A phenylalanine on a β-strand marks the antibody's site on the molybdopterin synthase sulfur carrier subunit from unclassified Candidatus Eisenbacteria. The site also includes several leucines, a helical arginine, a glutamate and an aspartate-bearing loop.

Target sequence: MRITVLFFAQARERAGRPSLALELPDGSRVADARAAIARRYPALEALWPHLALAVDGVLVSGDATLHTDAELALLPPVSGG

Starting antibody Fv: VH: QVQLVQSGAEVKKPGSSVKVSCKASGGDFDDFYLHWVRQAPGQGLEWIGRIVLLVGRTNYNQKFKGRATITADKSTSTAYMELSSLRSEDTAVYYCARQDVFKSIGLAYWGQGTLVTVSS VL: QIQLTQSPSSLSASVGDRVTITCSASSSVKGMYWYQQKPGKAPKAWIYYTSNLESGVPSRFSGSGSGTDYTLTISSLQPEDFATYYCQQFNDNGATFGGGTKVEIK

Computed backbone of the complex, before any changes:
């Protein structure tokens, strides 16, 4: 199955792109996508402990199941002011 | 500061189209989802659709599929919602709202609203 | 599409009263969002992801729930709390709003 990864703010800067089409086995979970993204984009390493994840605009945990054409958003913390 | 400024009130005839604009200022335009919500006089909030500004992907409430079109122009930081085949039931205040992807993932910022009146 | 049913549709209460508003989803949702709207104004984000207060929201407001059943509670109603409150959810295809609950002064 194919999903769309969205890189917001600092995640976009470190990934060097706004989005990624990611191919995963059917029935993959958010944690599986996170592992695949982390392998491909080592510049994200420092952000991972602080990233929130959303699927189709809804906050999720690593246990959430992904569907075909899901939007997985990587949401770093916002700096003040 | 983040602000959403909408185009002015419009009076339209049945069967015509309306295009409402929503100019965003403050923050990075691509770092938000933008939603359109309407409210008929004395009624509740009704979701029309959204655009993922980062990639241009749209989703619509099935009620409006085929009549509503949401677009954005990154060069002017402006989103648009066009509603076609207008009828009297489409008389409402139309809001744009930004989904705050950094803090609450809610509709954190709202435009001032645009009154669209459909009358003969 | 998930439907949200708010109860009551309106209520009258006195300053100092405890107020509870419910929002029932037609199927399980991952969290609930709440908005306050005063007449002639755009809605304001109030509670996000079920129980988290937006910045500047007084601590007398609380949210709770899971699955299909969610609540907004005002522990001691104040004059500035008279408004309409909407629940809202996000799903994989978009969003839906509840019908609103108008809180009026008794």
């Amino acid at each position: 199955m194919r999903i769309t990864v969205l890189f917001f703010a600092q995640a976009r800067e470190r990934a060097g792109r706004p989005s990624l089409a990611l191919e995963l086995p059917d029935g993959s979970r958010v944690a599986d996508a996170r592992a695949a993204i982390a392998r491909r984009y080592p510049a994200l390493e420092a952000l991972w402990p602080h990233l929130a994840l959303a699927v189709d605009g809804v906050l999720v945990s690593g246990d959430a199941t992904l569907h075909t054409d899901a939007e997985l958003a990587l949401l770093p913390p916002v700096s003040g002011g | 500061q983040v602000q959403l400024v909408q185009s002015g009130a419009e009076v339209k005839k049945p069967g015509s189209s309306v295009k409402v604009s929503c100019k965003a200022s403050g923050g990075d335009f691509d770092d938000f989802y933008l939603h359109w919500v309407r409210q008929a006089p004395g009624q509740g909030l009704e979701w029309i659709g959204r655009i993922v500004l980062l990639v241009g992907r749209t989703n619509y409430n099935q009620k409006f599929k085929g009549r509503a079109t949401i677009t954005a122009d990154k060069s002017t930081s402006t989103a648009y919602m066009e509603l076609s085949s207008l009828r009297s039931e489409d008389t409402a205040v139309y809001y744009c709202a930004r989904q705050d992807v950094f803090k609450s993932i809610g509709l954190a910022y709202w435009g001032q609203g645009t009154l669209v009146t459909v009358s003969s | 599409q998930i439907q949200l049913t708010q109860s009551p549709s309106s209520l009258s209460a006195s300053v100092g009263d405890r107020v509870t508003i419910t929002c029932s989803a037609s199927s399980s949702v991952k969290g609930m969002y709440w908005y306050q709207q005063k007449p002639g104004k755009a809605p304001k984000a109030w509670i996000y992801y079920t129980s988290n207060l937006e910045s500047g929201v007084p601590s007398r407001f609380s949210g709770s729930g899971s699955g299909t059943d969610y609540t907004l509670t005002i522990s001691s109603l104040q004059p500035e709390d008279f408004a309409t409150y909407y629940c809202q959810q996000f799903n994989d295809n978009g969003a839906t709003f509840g019908g609103g609950t108008k809180v009026e002064i008794k």

All structures and binding outcomes described here come from computation, not experiment. Numbering is sequential along each chain, with binder residues labelled heavy or light. Each round is compared with the parent sequence, the best design up to that point.

In the starting model, heavy Y33, L54, V55 and V101 cover the patch formed by target L6, F8 and L75. Heavy D28 and D31 pair with target R12, and heavy R50 and R57 with target E71.

## Round 1: light N91I

For binding to the target, light N91I is predicted to be neutral. The CDR-L3 asparagine only grazes target D56, and isoleucine finds no lasting contact, although light N93 now rests against that aspartate. The parent sequence stays unchanged.

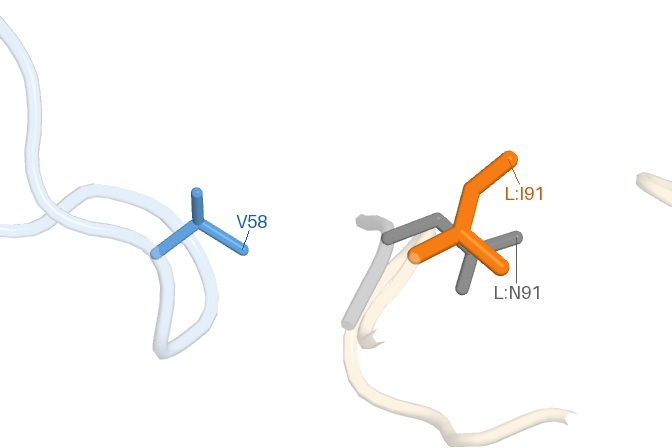
Light N91I is shown near target V58, with the old side chain gray, the new one orange and the target blue. Here and below, any dashes link polar atoms that lie close in one sampled model; the description keeps to bonds found in a majority of the models.

## Round 2: heavy V101Y

For the heavy V101Y variant, the predicted strength of binding shrinks. Valine in CDR-H3 sits against target F8 and L75, whereas the tyrosine variant cannot be placed reliably. The larger ring may not fit, and valine is retained.

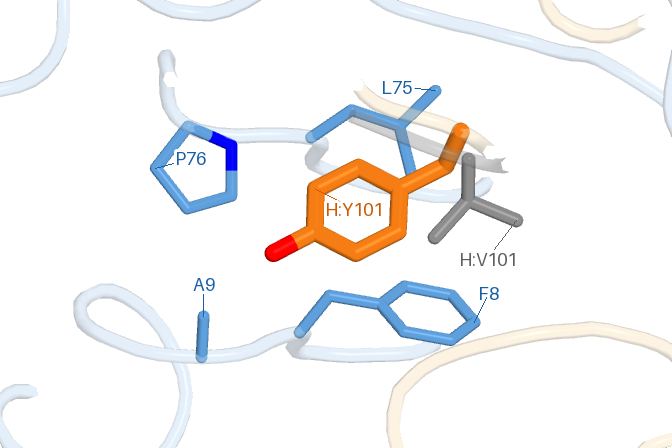
Heavy V101Y is shown with target F8, A9, L75 and P76.

## Round 3: heavy I105F

The computed binding outlook for heavy I105F is strongly positive. Isoleucine in CDR-H3 touches only target L59, while phenylalanine also reaches target A54, G57 and L75. The broad ring probably covers this nonpolar surface more completely. Light N93 gains a backbone hydrogen bond with target D56, while heavy Q99 loses its bond to target G57. The mutation enters the parent sequence.

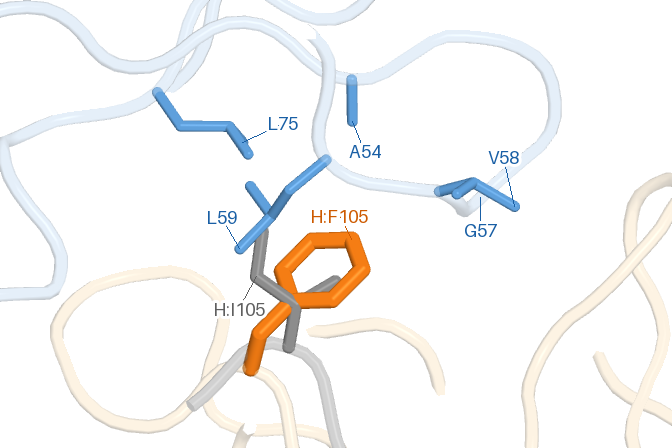
Heavy I105F is shown with target A54, G57, V58, L59 and L75.

## Round 4: light N91H

Carrying light N91H, the modelled complex appears as stable as that of the parent sequence. Both side chains merely brush target D56 and V58, so little seems to be at stake. The mutation is not kept.

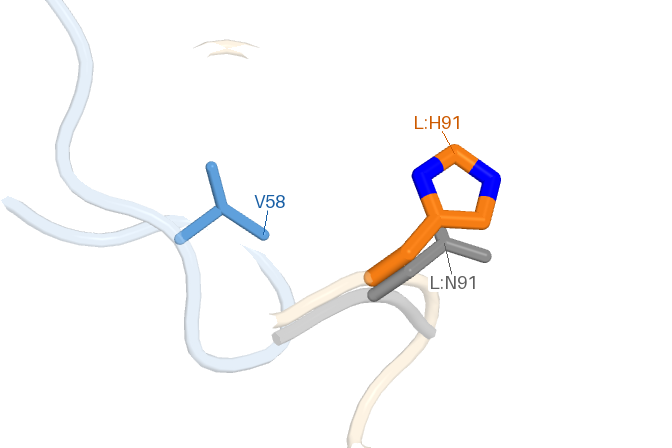
Light N91H is shown beside target V58.

## Round 5: heavy Y33F

Heavy Y33F is predicted to be detrimental to binding. Either ring in CDR-H1 lies against target F8, so the contacts do not explain the cost of removing the hydroxyl. Tyrosine stays.

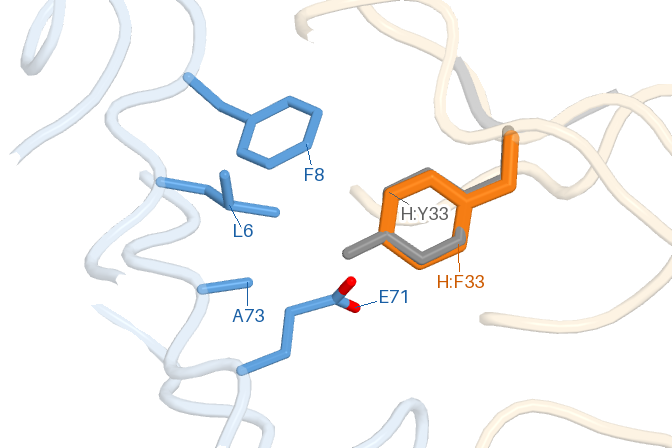
Heavy Y33F is shown with target L6, F8, E71 and A73.

## Round 6: heavy V101F + F105L

With heavy V101F + F105L, predicted binding strength shrinks sharply. Heavy F101 keeps the contact with target L75 and adds target G57, but heavy L105 holds only target L59, giving up A54, G57 and L75. Moving the ring within CDR-H3 apparently fails to replace that coverage, though the two effects are not separated. Neither mutation is kept.

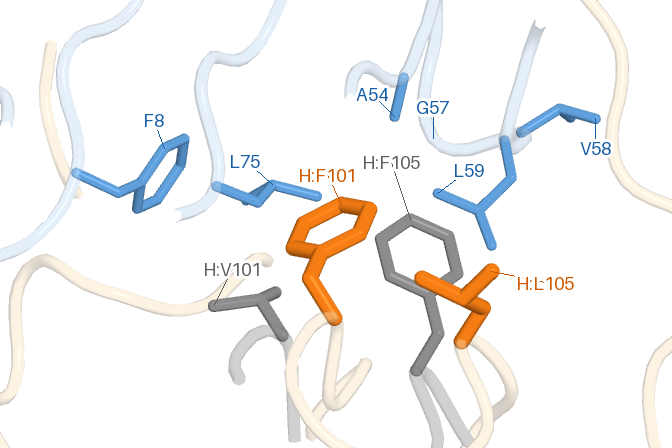
Heavy V101F + F105L is shown with target F8, A54, G57, V58, L59 and L75.

## Round 7: heavy D28I + D31I

The computed binding outlook for heavy D28I + D31I is strongly negative. In the parent sequence, both CDR-H1 aspartates form salt bridges with target R12, and heavy D31 also hydrogen-bonds to the backbone of target A9. Isoleucine can do neither, which is a plausible cause, but the variant yields no dependable structure. The aspartates remain.

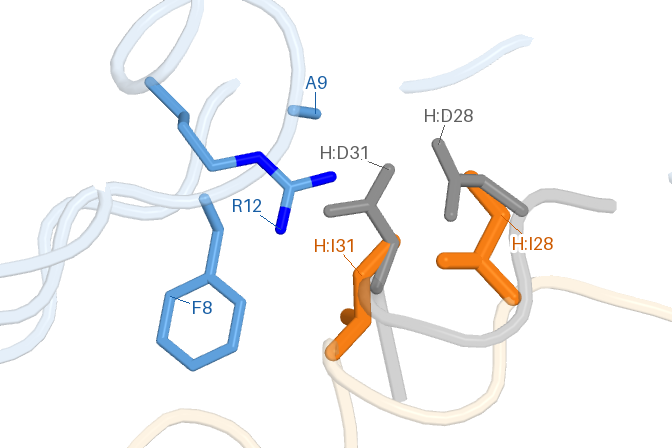
Heavy D28I + D31I is shown with target F8, A9 and R12.

## Round 8: heavy V55Y + light F90Q

Carrying heavy V55Y + light F90Q, the complex is predicted to be far less stable than with the parent sequence. Heavy V55 in CDR-H2 contacts target L6, while light F90 in CDR-L3 skims target G57 and V58. The variant's placement is uncertain and neither mutation can be singled out, so both are dropped.

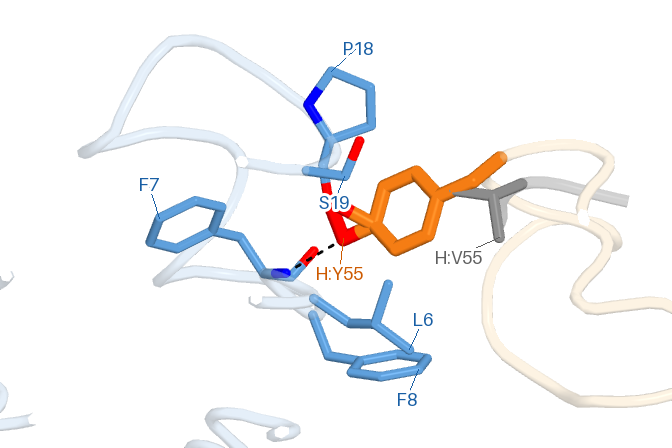
Heavy V55Y is shown with target L6, F7, F8, P18 and S19.

## Round 9: heavy L54K

For binding to the target, heavy L54K is expected to be detrimental. The CDR-H2 leucine nestles against target F8, R12 and P18. Lysine lies along target L6, F7 and F8 and hydrogen-bonds to the F7 backbone, but brings its positive charge close to target R12. Repulsion probably outweighs the new bond, and leucine is retained.

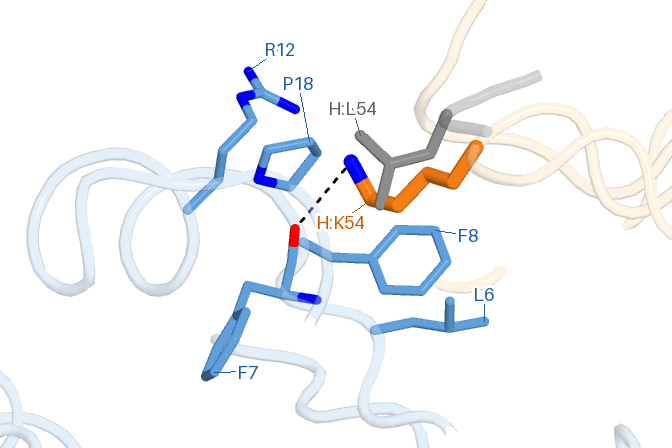
Heavy L54K is shown with target L6, F7, F8, R12 and P18.

## Round 10: heavy S104F

For the heavy S104F variant, predicted binding strength falls steeply. Serine in CDR-H3 has no persistent target contact. The new ring reaches target L59, but heavy F105 loses that same leucine and heavy F102 loses target A9. The added bulk seems to displace better-placed neighbours, and the mutation is discarded.

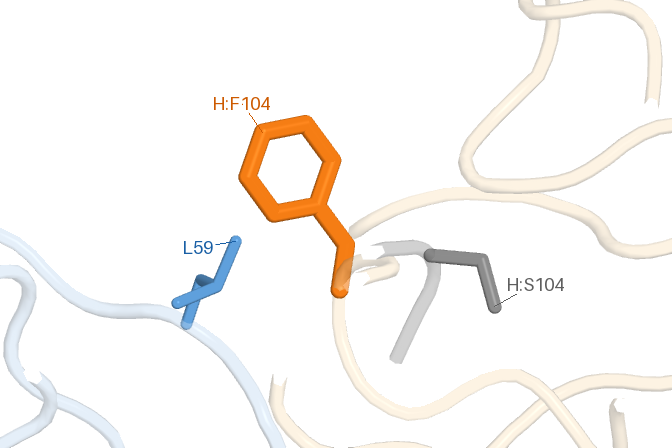
Heavy S104F is shown with target L59, with the old binder laid onto the new pose.

## Round 11: heavy D31M

The modelled binding outlook for heavy D31M is strongly negative. Methionine still touches target A9 but loses both the hydrogen bond to its backbone and the salt bridge to target R12. Heavy D30 replaces heavy D28 as a partner of that arginine, apparently without making up the loss. This single mutation suggests that the polar contacts of heavy D31 matter, and aspartate stays.

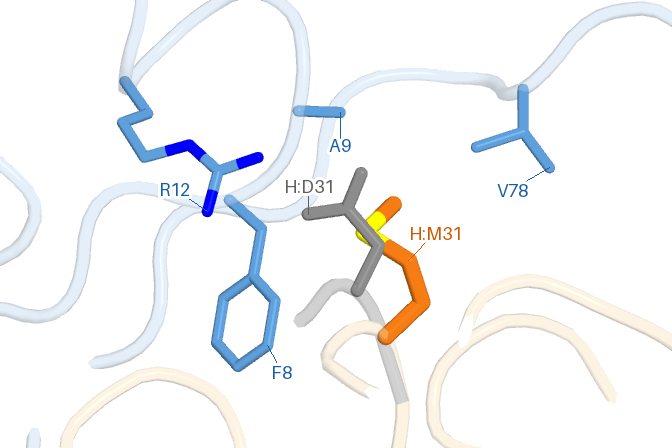
Heavy D31M is shown with target F8, A9, R12 and V78.

## Round 12: heavy D31W + light K30V

With heavy D31W + light K30V, the modelled complex appears less stable than that of the parent sequence. Tryptophan contacts target A9 and V78 but gives up the aspartate's hydrogen bond and salt bridge. In CDR-L1, valine touches target V58 as lysine does. The lost polar contacts are a likely cause, in line with round 11, although a light-chain contribution cannot be excluded. Neither mutation is kept.

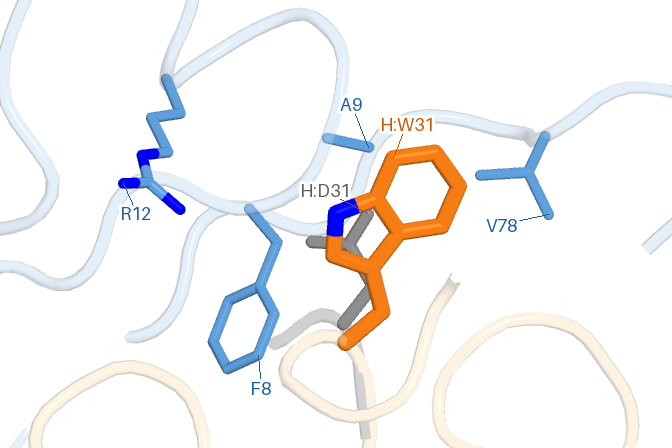
Heavy D31W is shown with target F8, A9, R12 and V78.

## Round 13: heavy D28E + R50Y

Heavy D28E + R50Y is predicted to be highly detrimental to binding. The original residues form salt bridges with target R12 and E71, respectively. Glutamate keeps its charge on a longer side chain, while tyrosine removes a positive charge from CDR-H2. Without a reliable structure the cause remains open, and the parent sequence stands.

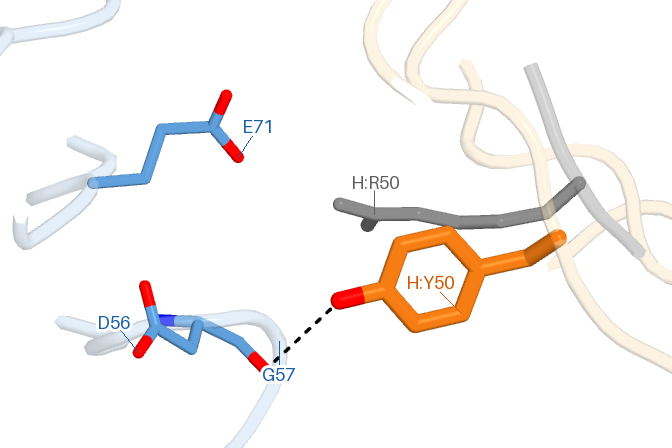
Heavy R50Y is shown with target D56, G57 and E71.

## Round 14: heavy D31T + R50K

For heavy D31T + R50K, expected binding strength shrinks greatly. Threonine removes a charge facing target R12. Lysine stays positive but may not reproduce the geometry of arginine's pairing with target E71. No trustworthy pose is available to test either idea, and both mutations are dropped.

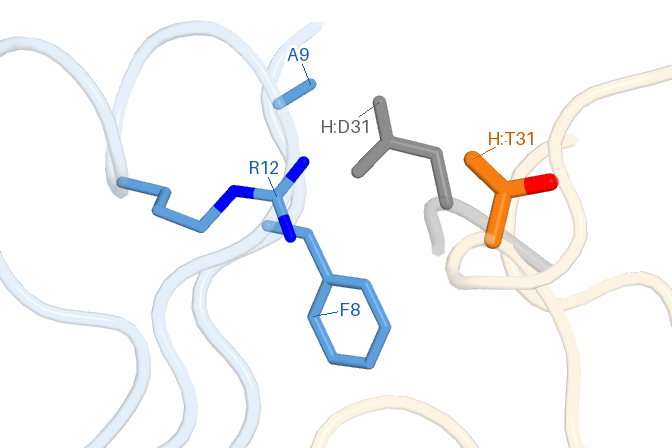
Heavy D31T is shown with target F8, A9 and R12.

## Round 15: heavy L54M + light N93R

The computed binding outlook for heavy L54M + light N93R is positive. Methionine keeps target F8 and P18 and trades target R12 for L6 and F7, following the strand without lysine's charge. In CDR-L3, arginine preserves the backbone hydrogen bond with target D56, adds a salt bridge to it, and bonds to the backbone of target D69. Either mutation or both may be responsible, and they enter the parent sequence together.

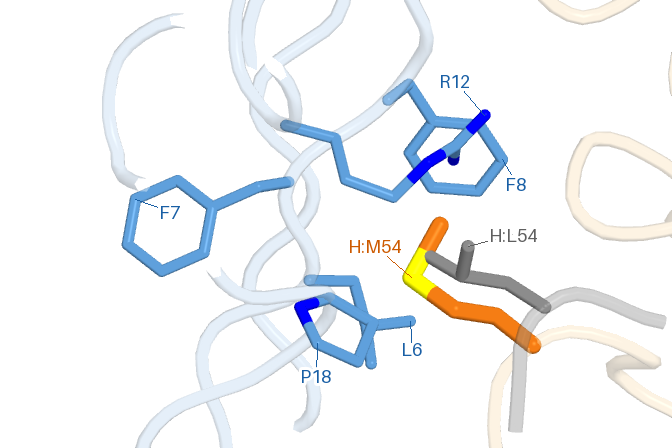
Heavy L54M is shown with target L6, F7, F8, R12 and P18.

## Round 16: light N91H

Carrying light N91H in this new background, the modelled complex appears as stable as that of the parent sequence. Histidine, like asparagine, makes only glancing contact with target V58 and is not adopted.

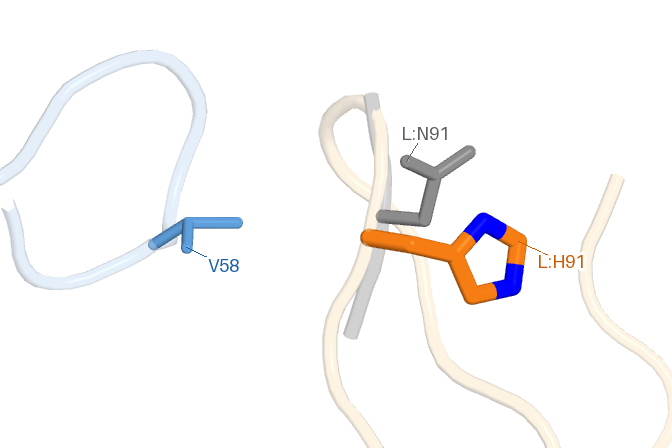
Light N91H is shown near target V58.

## Round 17: heavy Q99R

For binding to the target, heavy Q99R is predicted to be beneficial. Glutamine in CDR-H3 scarcely reaches target G57, whereas the longer arginine hydrogen-bonds to its backbone. Light Y49 gains contact with target L59, and heavy R57 and light R93 settle against target E71. These gains seem to outweigh the contacts lost between heavy F102 and target F8 and between heavy F105 and target V58. The mutation joins the parent sequence.

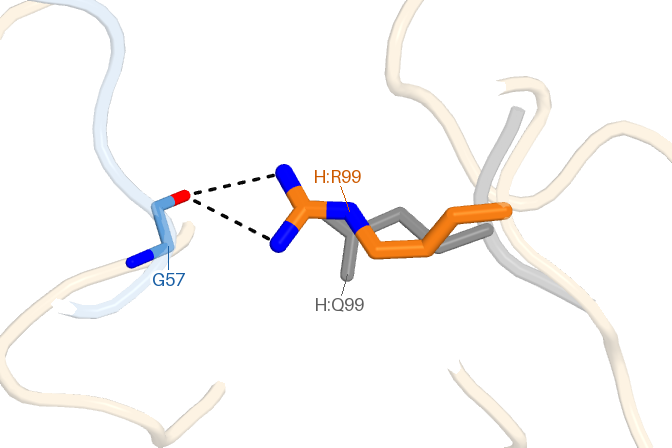
Heavy Q99R is shown with target G57.

## Round 18: heavy V52N

For the heavy V52N variant, predicted binding strength drops sharply. Valine in CDR-H2 lightly touches target L6 and E71, and asparagine forms a hydrogen bond to that glutamate. However, heavy D28 loses its salt bridge with target R12, and heavy D31 its bond to target A9. The local gain may come at the price of shifting CDR-H1, and valine stays.

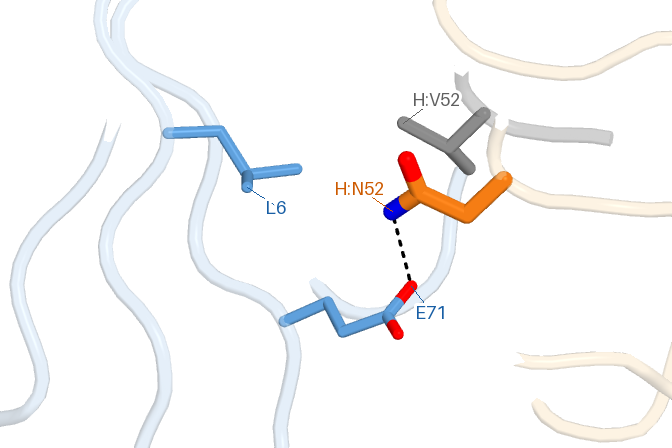
Heavy V52N is shown with target L6 and E71.

## Final design and target preferences

The best design is that of round 17, which carries heavy L54M + Q99R + I105F and light N93R. It is predicted to bind far better than the starting Fv, and its interface is modelled with confidence.

Final sequence: VH: QVQLVQSGAEVKKPGSSVKVSCKASGGDFDDFYLHWVRQAPGQGLEWIGRIVLMVGRTNYNQKFKGRATITADKSTSTAYMELSSLRSEDTAVYYCARRDVFKSFGLAYWGQGTLVTVSS VL: QIQLTQSPSSLSASVGDRVTITCSASSSVKGMYWYQQKPGKAPKAWIYYTSNLESGVPSRFSGSGSGTDYTLTISSLQPEDFATYYCQQFNDRGATFGGGTKVEIK

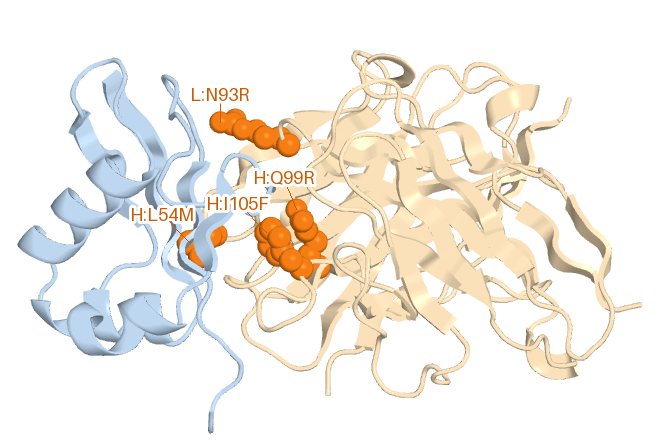
The whole final complex is shown with the target pale blue, the binder pale orange and the side chains that differ from the start as orange spheres.

The predictions favor a closely fitted nonpolar core. Phenylalanine at heavy 105 spans target A54, G57, L59 and L75, and an uncharged, flexible side chain at heavy 54 lies beside target F8. Tyrosine at heavy 33, valines at heavy 55 and 101, and phenylalanine at heavy 102 complete the surface.

Around that core, they favor complementary polar groups: aspartates at heavy 28 and 31 for target R12, arginines at heavy 50 and 57 for target E71, arginine at light 93 for target D56, and arginine at heavy 99 for the backbone of target G57. Light 91 is indifferent to the replacements tried.

The predictions argue against removing the acid at heavy 31, placing a positive charge beside target R12, adding rings at heavy 101 or 104, or putting asparagine at heavy 52. On this target, a new contact appears worthwhile only when the main packing and charge pairs survive it.